Antibody Fv substitutions against acyl carrier protein

Target, acyl carrier protein (residues unprefixed): MSQEDIFSKVKDIVAEQLSVDVAEVKPESSFQNDLGADSLDTVELVMALEEAFDIEIPDEAAEGIATVQDAVDFIASKAA

Starting Fv (heavy chain H:, light chain L:, each numbered sequentially): VH: EVQLVQSGAEVKKPGASVKVSCKASGYTSTKYYIHWVRQAPGQGLEWIGGIRPKNGRTYYRRKFQGRVTMTADTSTSTVYMELSSLRSEDTAVYYCARGPPGELGFLLGLAYWGQGTLVTVSS VL: DVQVTQSPSSLSASVGDRVTITCRSSQSVKEFRRLRLLSWYLHKPGKAPQLLIYDASSRASGVPDRFSGSGSGTDFTLTISSLQPEDFATYYCLQLRFMHYTFGQGTKVEIK

All structures and binding effects described here come from computation, not measurement.

Variant 1. H:E103P and L:K30E are made in the starting Fv, the first reference. H:E103 hydrogen-bonds to S39, while L:K30 forms a salt bridge with E50 and bonds to the I57 backbone. Predicted binding is reduced, and the variant cannot be placed reliably on the target. Glutamate may repel E50, and proline cannot make the side-chain bond to S39, so either could contribute.

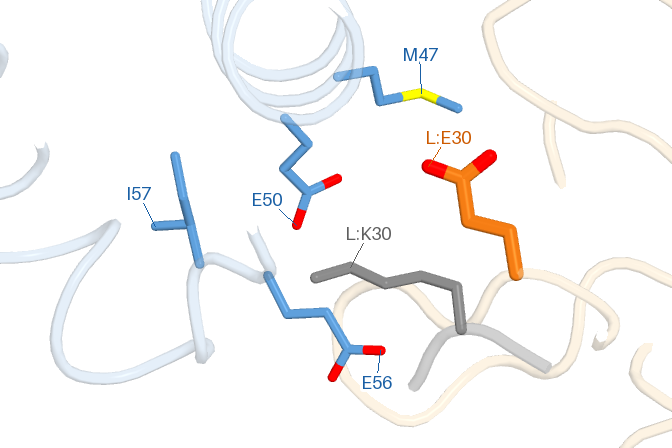
L:K30E is shown with M47, E50, E56 and I57, with the old side chain gray, the new one orange and target residues blue. Each close-up shows one of several predicted models, with close polar atoms joined by dashes; only those that persist from model to model count as bonds in the text.

Variant 2. L:F32G and L:M99P replace a ring that lies against V43 and V46 and a methionine that rests on E44 and M47. Computed binding goes down. The modelled arrangement is uncertain, but the pair probably uncovers hydrophobic surface on this target helix and may reshape the light-chain loops.

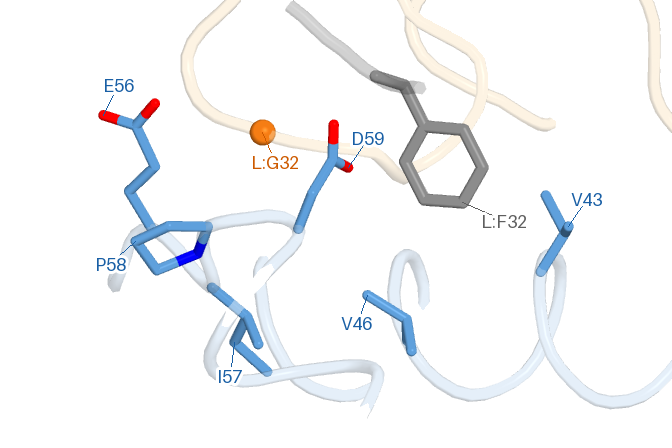
L:F32G is overlaid on the reference pose near V43, V46 and D59.

Variant 3. H:R52W is paired with L:M99K. H:R52, in CDR-H2, forms salt bridges with D38 and D41 and touches L40; L:M99 contacts E44 and M47. The result is a large predicted loss, with no dependable model of the complex. Tryptophan cannot replace the charge pairing, and lysine may suit M47 less well than methionine does.

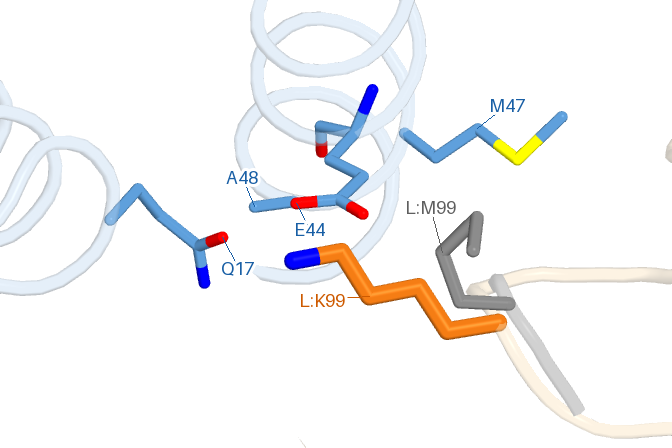
L:M99K is overlaid on the reference pose beside Q17, E44, M47 and A48.

Variant 4. H:R57E and L:K30P alter residues that bond to the target backbone, at E16 and I57 respectively. H:R57 also leans on Q17, and L:K30 pairs with E50. Predicted binding is sharply reduced, and the new contacts cannot be assigned. Removing positive charge and adding a carboxylate plausibly works against such an acidic target.

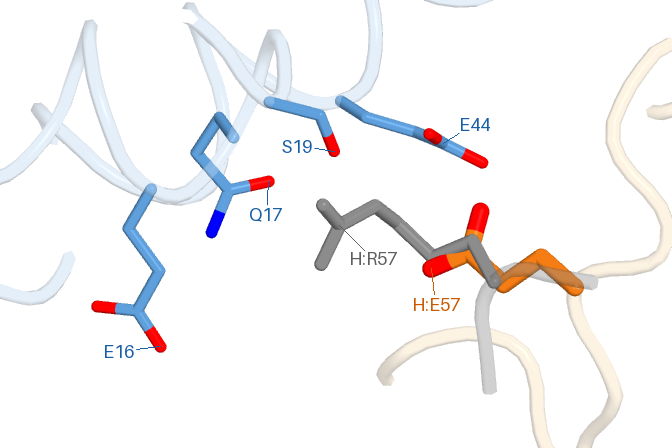
H:R57E is shown with E16, Q17, S19 and E44.

Variant 5. H:R52D reverses the charge that pairs with D38 and D41, and L:L37I changes a residue that only grazes M47. Computed binding goes down steeply. No trustworthy pose emerges, though an aspartate facing target aspartates seems a likelier cause than the conservative leucine substitution.

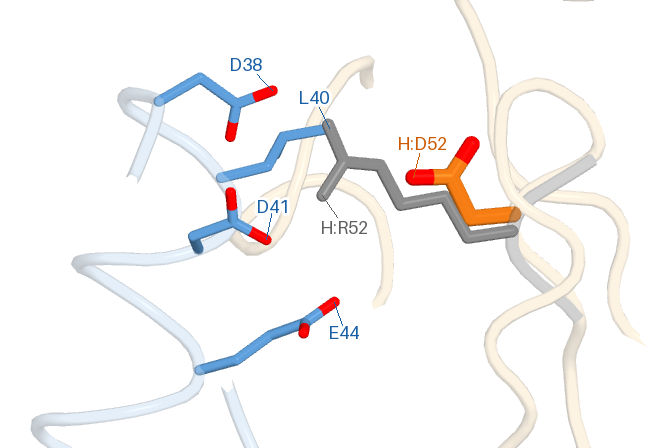
H:R52D is overlaid on the reference pose among D38, L40, D41 and E44.

Variant 6. H:R57W replaces the arginine at E16 and Q17, while L:F98Y adds a hydroxyl to the CDR-L3 ring lying on E50 and E51. A large predicted loss follows, and the binding geometry is unclear. The bulky indole may fit poorly where arginine reaches the backbone, but the tyrosine's share is unknown.

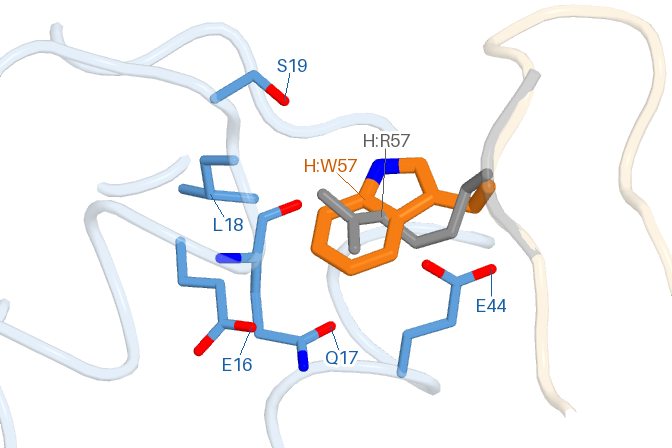
H:R57W is overlaid on the reference pose near E16, Q17, L18 and E44.

Variant 7. L:F32P alone removes the CDR-L1 ring that covers V43 and V46. Predicted binding is reduced. Proline only brushes V43 and D59, and H:R57 loses its bond to the E16 backbone. Together with variant 2, this suggests that the hydrophobic patch needs a sizeable side chain over it.

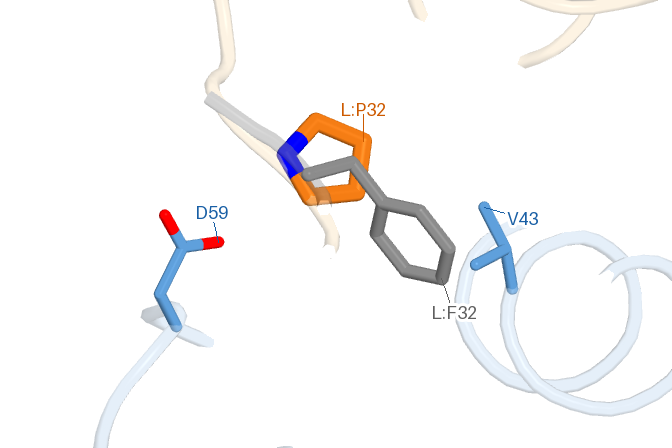
L:F32P is shown with V43 and D59, with the reference binder overlaid on the variant's pose.

Variant 8. L:E31S and L:R33K both sit by D59, which L:E31 scarcely reaches and L:R33 binds through its backbone. Computed binding goes up, and this variant becomes the reference. L:S31 hydrogen-bonds to D59, and L:K33 keeps the backbone bond. Elsewhere, H:E103 settles against S39 and L:L96 against M47. Trading a like charge for a small hydrogen-bond donor probably helps, although neither substitution is tested alone.

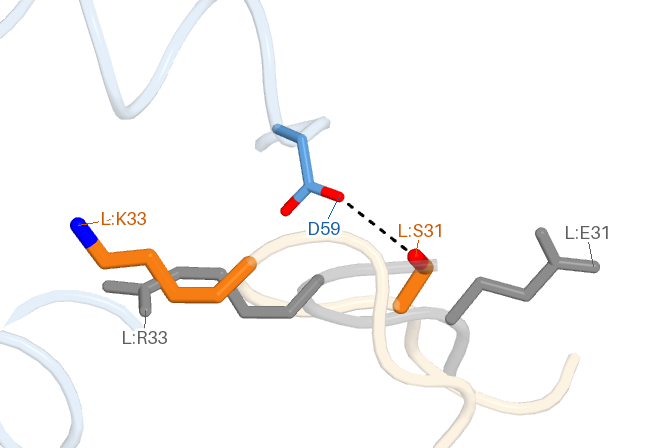
L:E31S and L:R33K are shown with D59.

Variant 9. L:K30N shortens and neutralizes the lysine that lies against E50, pairs with its charge and bonds to the I57 backbone. This gives a predicted loss. Asparagine makes no lasting target contact, and heavy-chain packing on L40 and E44 also thins. The position appears to need reach and positive charge, which the earlier glutamate and proline also fail to combine.

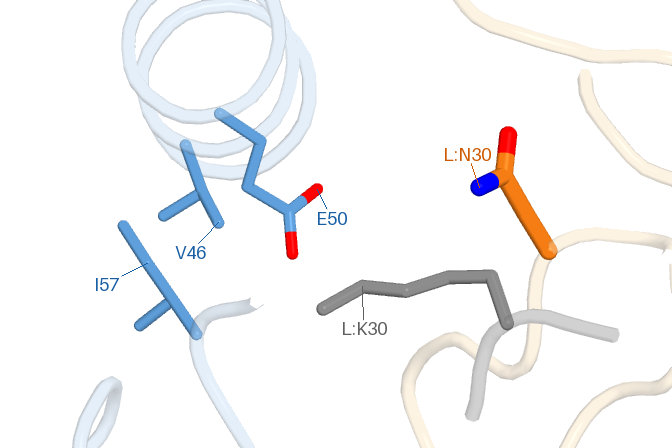
L:K30N is shown with V46, E50 and I57.

Variant 10. L:R34F and L:F98R exchange residue types between loops. L:R34 holds D59 through its backbone, and L:F98 rests on E50 and E51. Predicted binding is improved, and both substitutions enter the reference. L:F34 keeps the backbone bond and lies against D59 and E63. L:R98 retains the packing, forms salt bridges with E51, D54 and E56, and bonds to the E50 and I55 backbones. H:L104 gains packing around L40, while L:K30 lets go of E50. Arginine's match to the acidic cluster is a likely reason, though the effects are not separated.

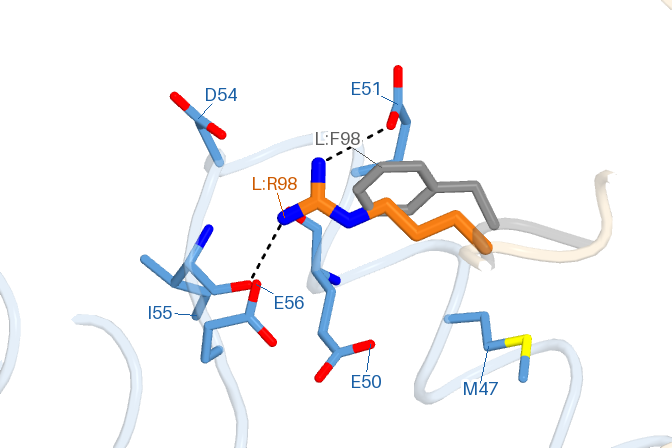
L:F98R is shown with E50, E51, D54, I55 and E56.

Variant 11. H:R52N is combined with L:M99Y. In the reference, H:R52 touches L40 and pairs with D38, D41 and E44, and L:M99 sits on E44 and M47. Computed binding falls a long way, leaving no credible pose. Asparagine cannot form those salt bridges, and a rigid ring may not fit where flexible methionine does.

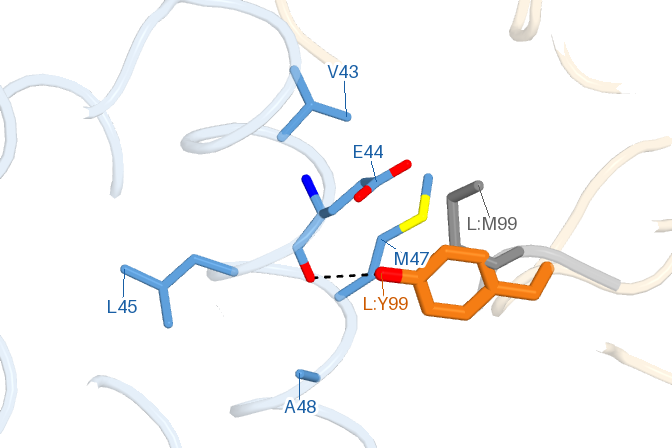
L:M99Y is shown with V43, E44, M47 and A48.

Variant 12. H:Y33H puts a smaller ring in CDR-H1, where tyrosine contacts L40 and E44 and hydrogen-bonds to E44. There is a predicted gain, making this the reference. Histidine keeps the same contacts, while H:R57 gains a bond to Q17 and H:L104 loses its packing on S39. These small shifts do not clearly explain the gain.

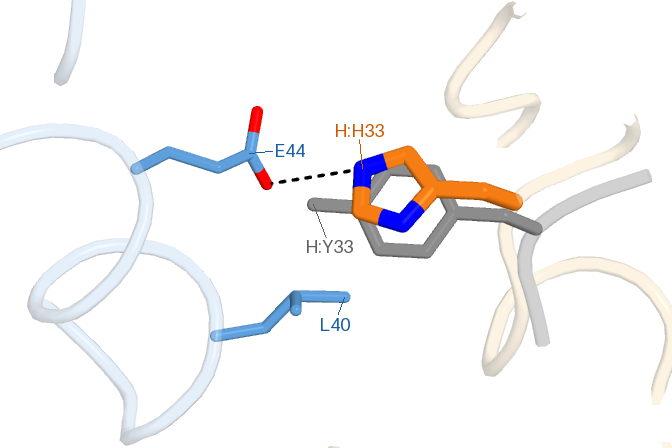
H:Y33H is shown with L40 and E44.

Variant 13. L:F32L and L:R98P change the ring on V43, V46 and M47 and the arginine paired with E51, D54 and E56. Predicted binding is greatly reduced. Leucine keeps V43 and M47 but misses V46, and proline only rests on E51. L:K30 regains its E50 salt bridge, but some heavy-chain packing disappears. Losing the arginine's polar network probably matters, perhaps compounded by the thinner hydrophobic cover.

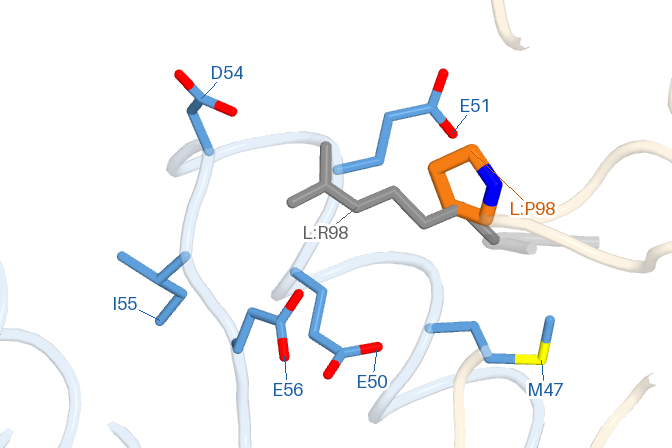
L:R98P is shown with E50, E51, D54, I55 and E56.

Variant 14. L:F34R and L:R98F undo the exchange of variant 10, replacing the ring on D59 and E63 and the arginine among E51, D54 and E56. Computed binding goes down. L:R34 keeps the backbone bond and pairs with E63, but L:F98 merely lies on E50 and E51. The L:S31 bond to D59 and the L:R97 salt bridge with E56 also vanish. The new charge pair apparently cannot offset these losses.

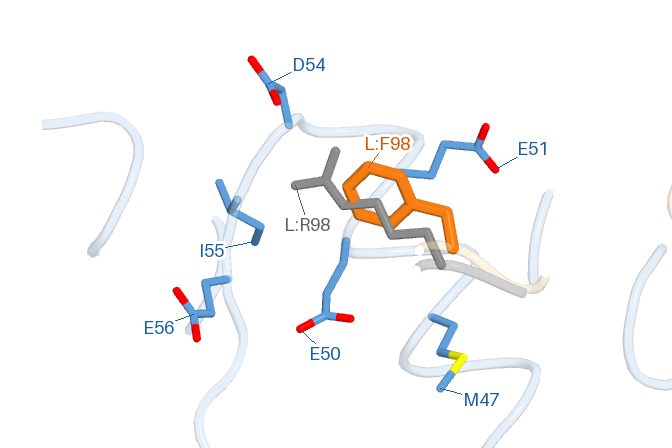
L:R98F is shown with E50, E51, D54, I55 and E56.

Variant 15. L:K30R accompanies L:F34R, with L:R98 left in place. In the reference, L:K30 only leans on E56, and L:F34 contacts D59 and E63. Predicted binding is improved, and the variant becomes the reference. L:R30 forms salt bridges with E50 and E56, and L:R34 with D59 and E63, although L:R97 and L:R98 give up E56. Wider charge pairing is the probable reason. Since L:F34R is tolerated here, the loss in variant 14 more likely stems from L:R98F.

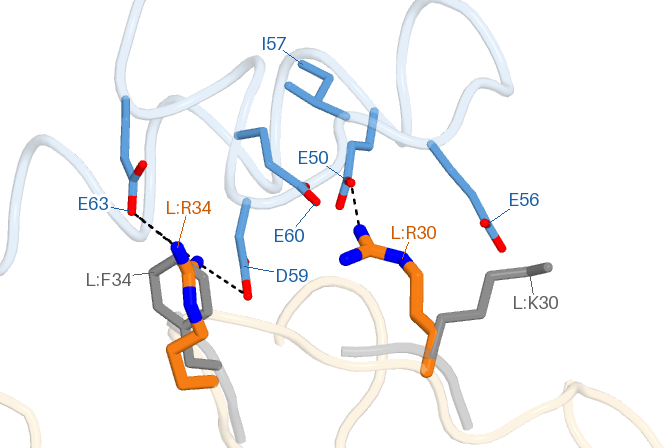
L:K30R and L:F34R are shown with E50, E56, D59 and E63.

Variant 16. H:E103H and L:R30N replace the CDR-H3 glutamate bonded to S39 and the arginine paired with E50 and E56. The predicted loss is large. Histidine just skims L40, asparagine again finds no stable partner, and H:H33, H:R57 and H:L104 all lose some contact. This fits the need for reach and charge inferred from variant 9, and the missing S39 bond may add to it.

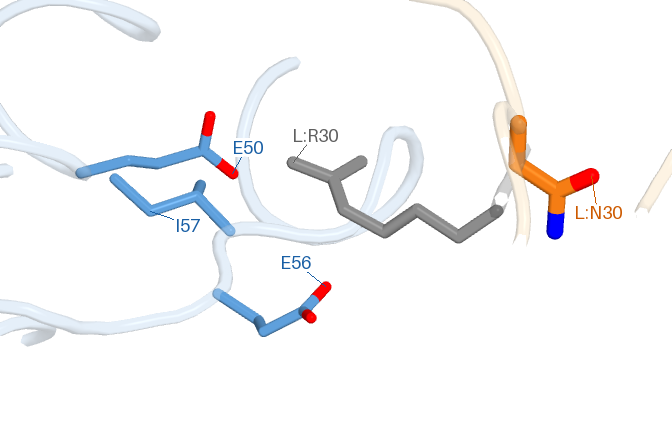
L:R30N is shown with E50, E56 and I57.

The best design overall is variant 15: VH: EVQLVQSGAEVKKPGASVKVSCKASGYTSTKYHIHWVRQAPGQGLEWIGGIRPKNGRTYYRRKFQGRVTMTADTSTSTVYMELSSLRSEDTAVYYCARGPPGELGFLLGLAYWGQGTLVTVSS VL: DVQVTQSPSSLSASVGDRVTITCRSSQSVRSFKRLRLLSWYLHKPGKAPQLLIYDASSRASGVPDRFSGSGSGTDFTLTISSLQPEDFATYYCLQLRRMHYTFGQGTKVEIK

It carries H:Y33H, L:K30R, L:E31S, L:R33K and L:F98R, with L:R34 restored. Its predicted binding is greatly improved over the start, and its interface is modelled with confidence.

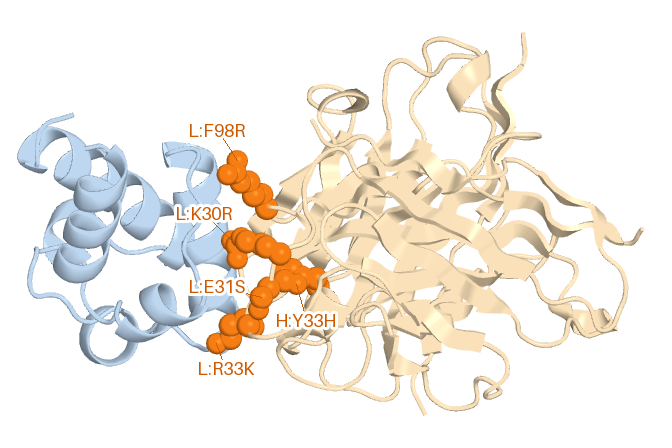
The whole final complex is shown with the target pale blue, the binder pale orange and side chains that differ from the start as orange spheres.

Against this target, the predictions favor long, positively charged side chains around a hydrophobic center. H:R52, H:K54 and H:R57 together engage D38, D41 and E44. L:R30 reaches E50 and E56, L:R98 meets E51, D54 and nearby backbone, and L:R34 pairs with D59 and E63. Between them, the sizeable nonpolar residues H:L104, H:F106, L:F32 and L:M99 cover L40, V43, V46 and M47. The favored polar partners are H:H33 for E44, H:E103 for S39 and the small, neutral L:S31 for D59.

The predictions argue against acidic or neutral replacements for H:R52, H:R57, L:R30 and L:R98, against shrinking L:F32 or replacing L:M99, and against proline at the contact positions tried. Only L:F32P, L:K30N and H:Y33H are tested singly, so the other preferences are inferred from paired substitutions and modelled contacts.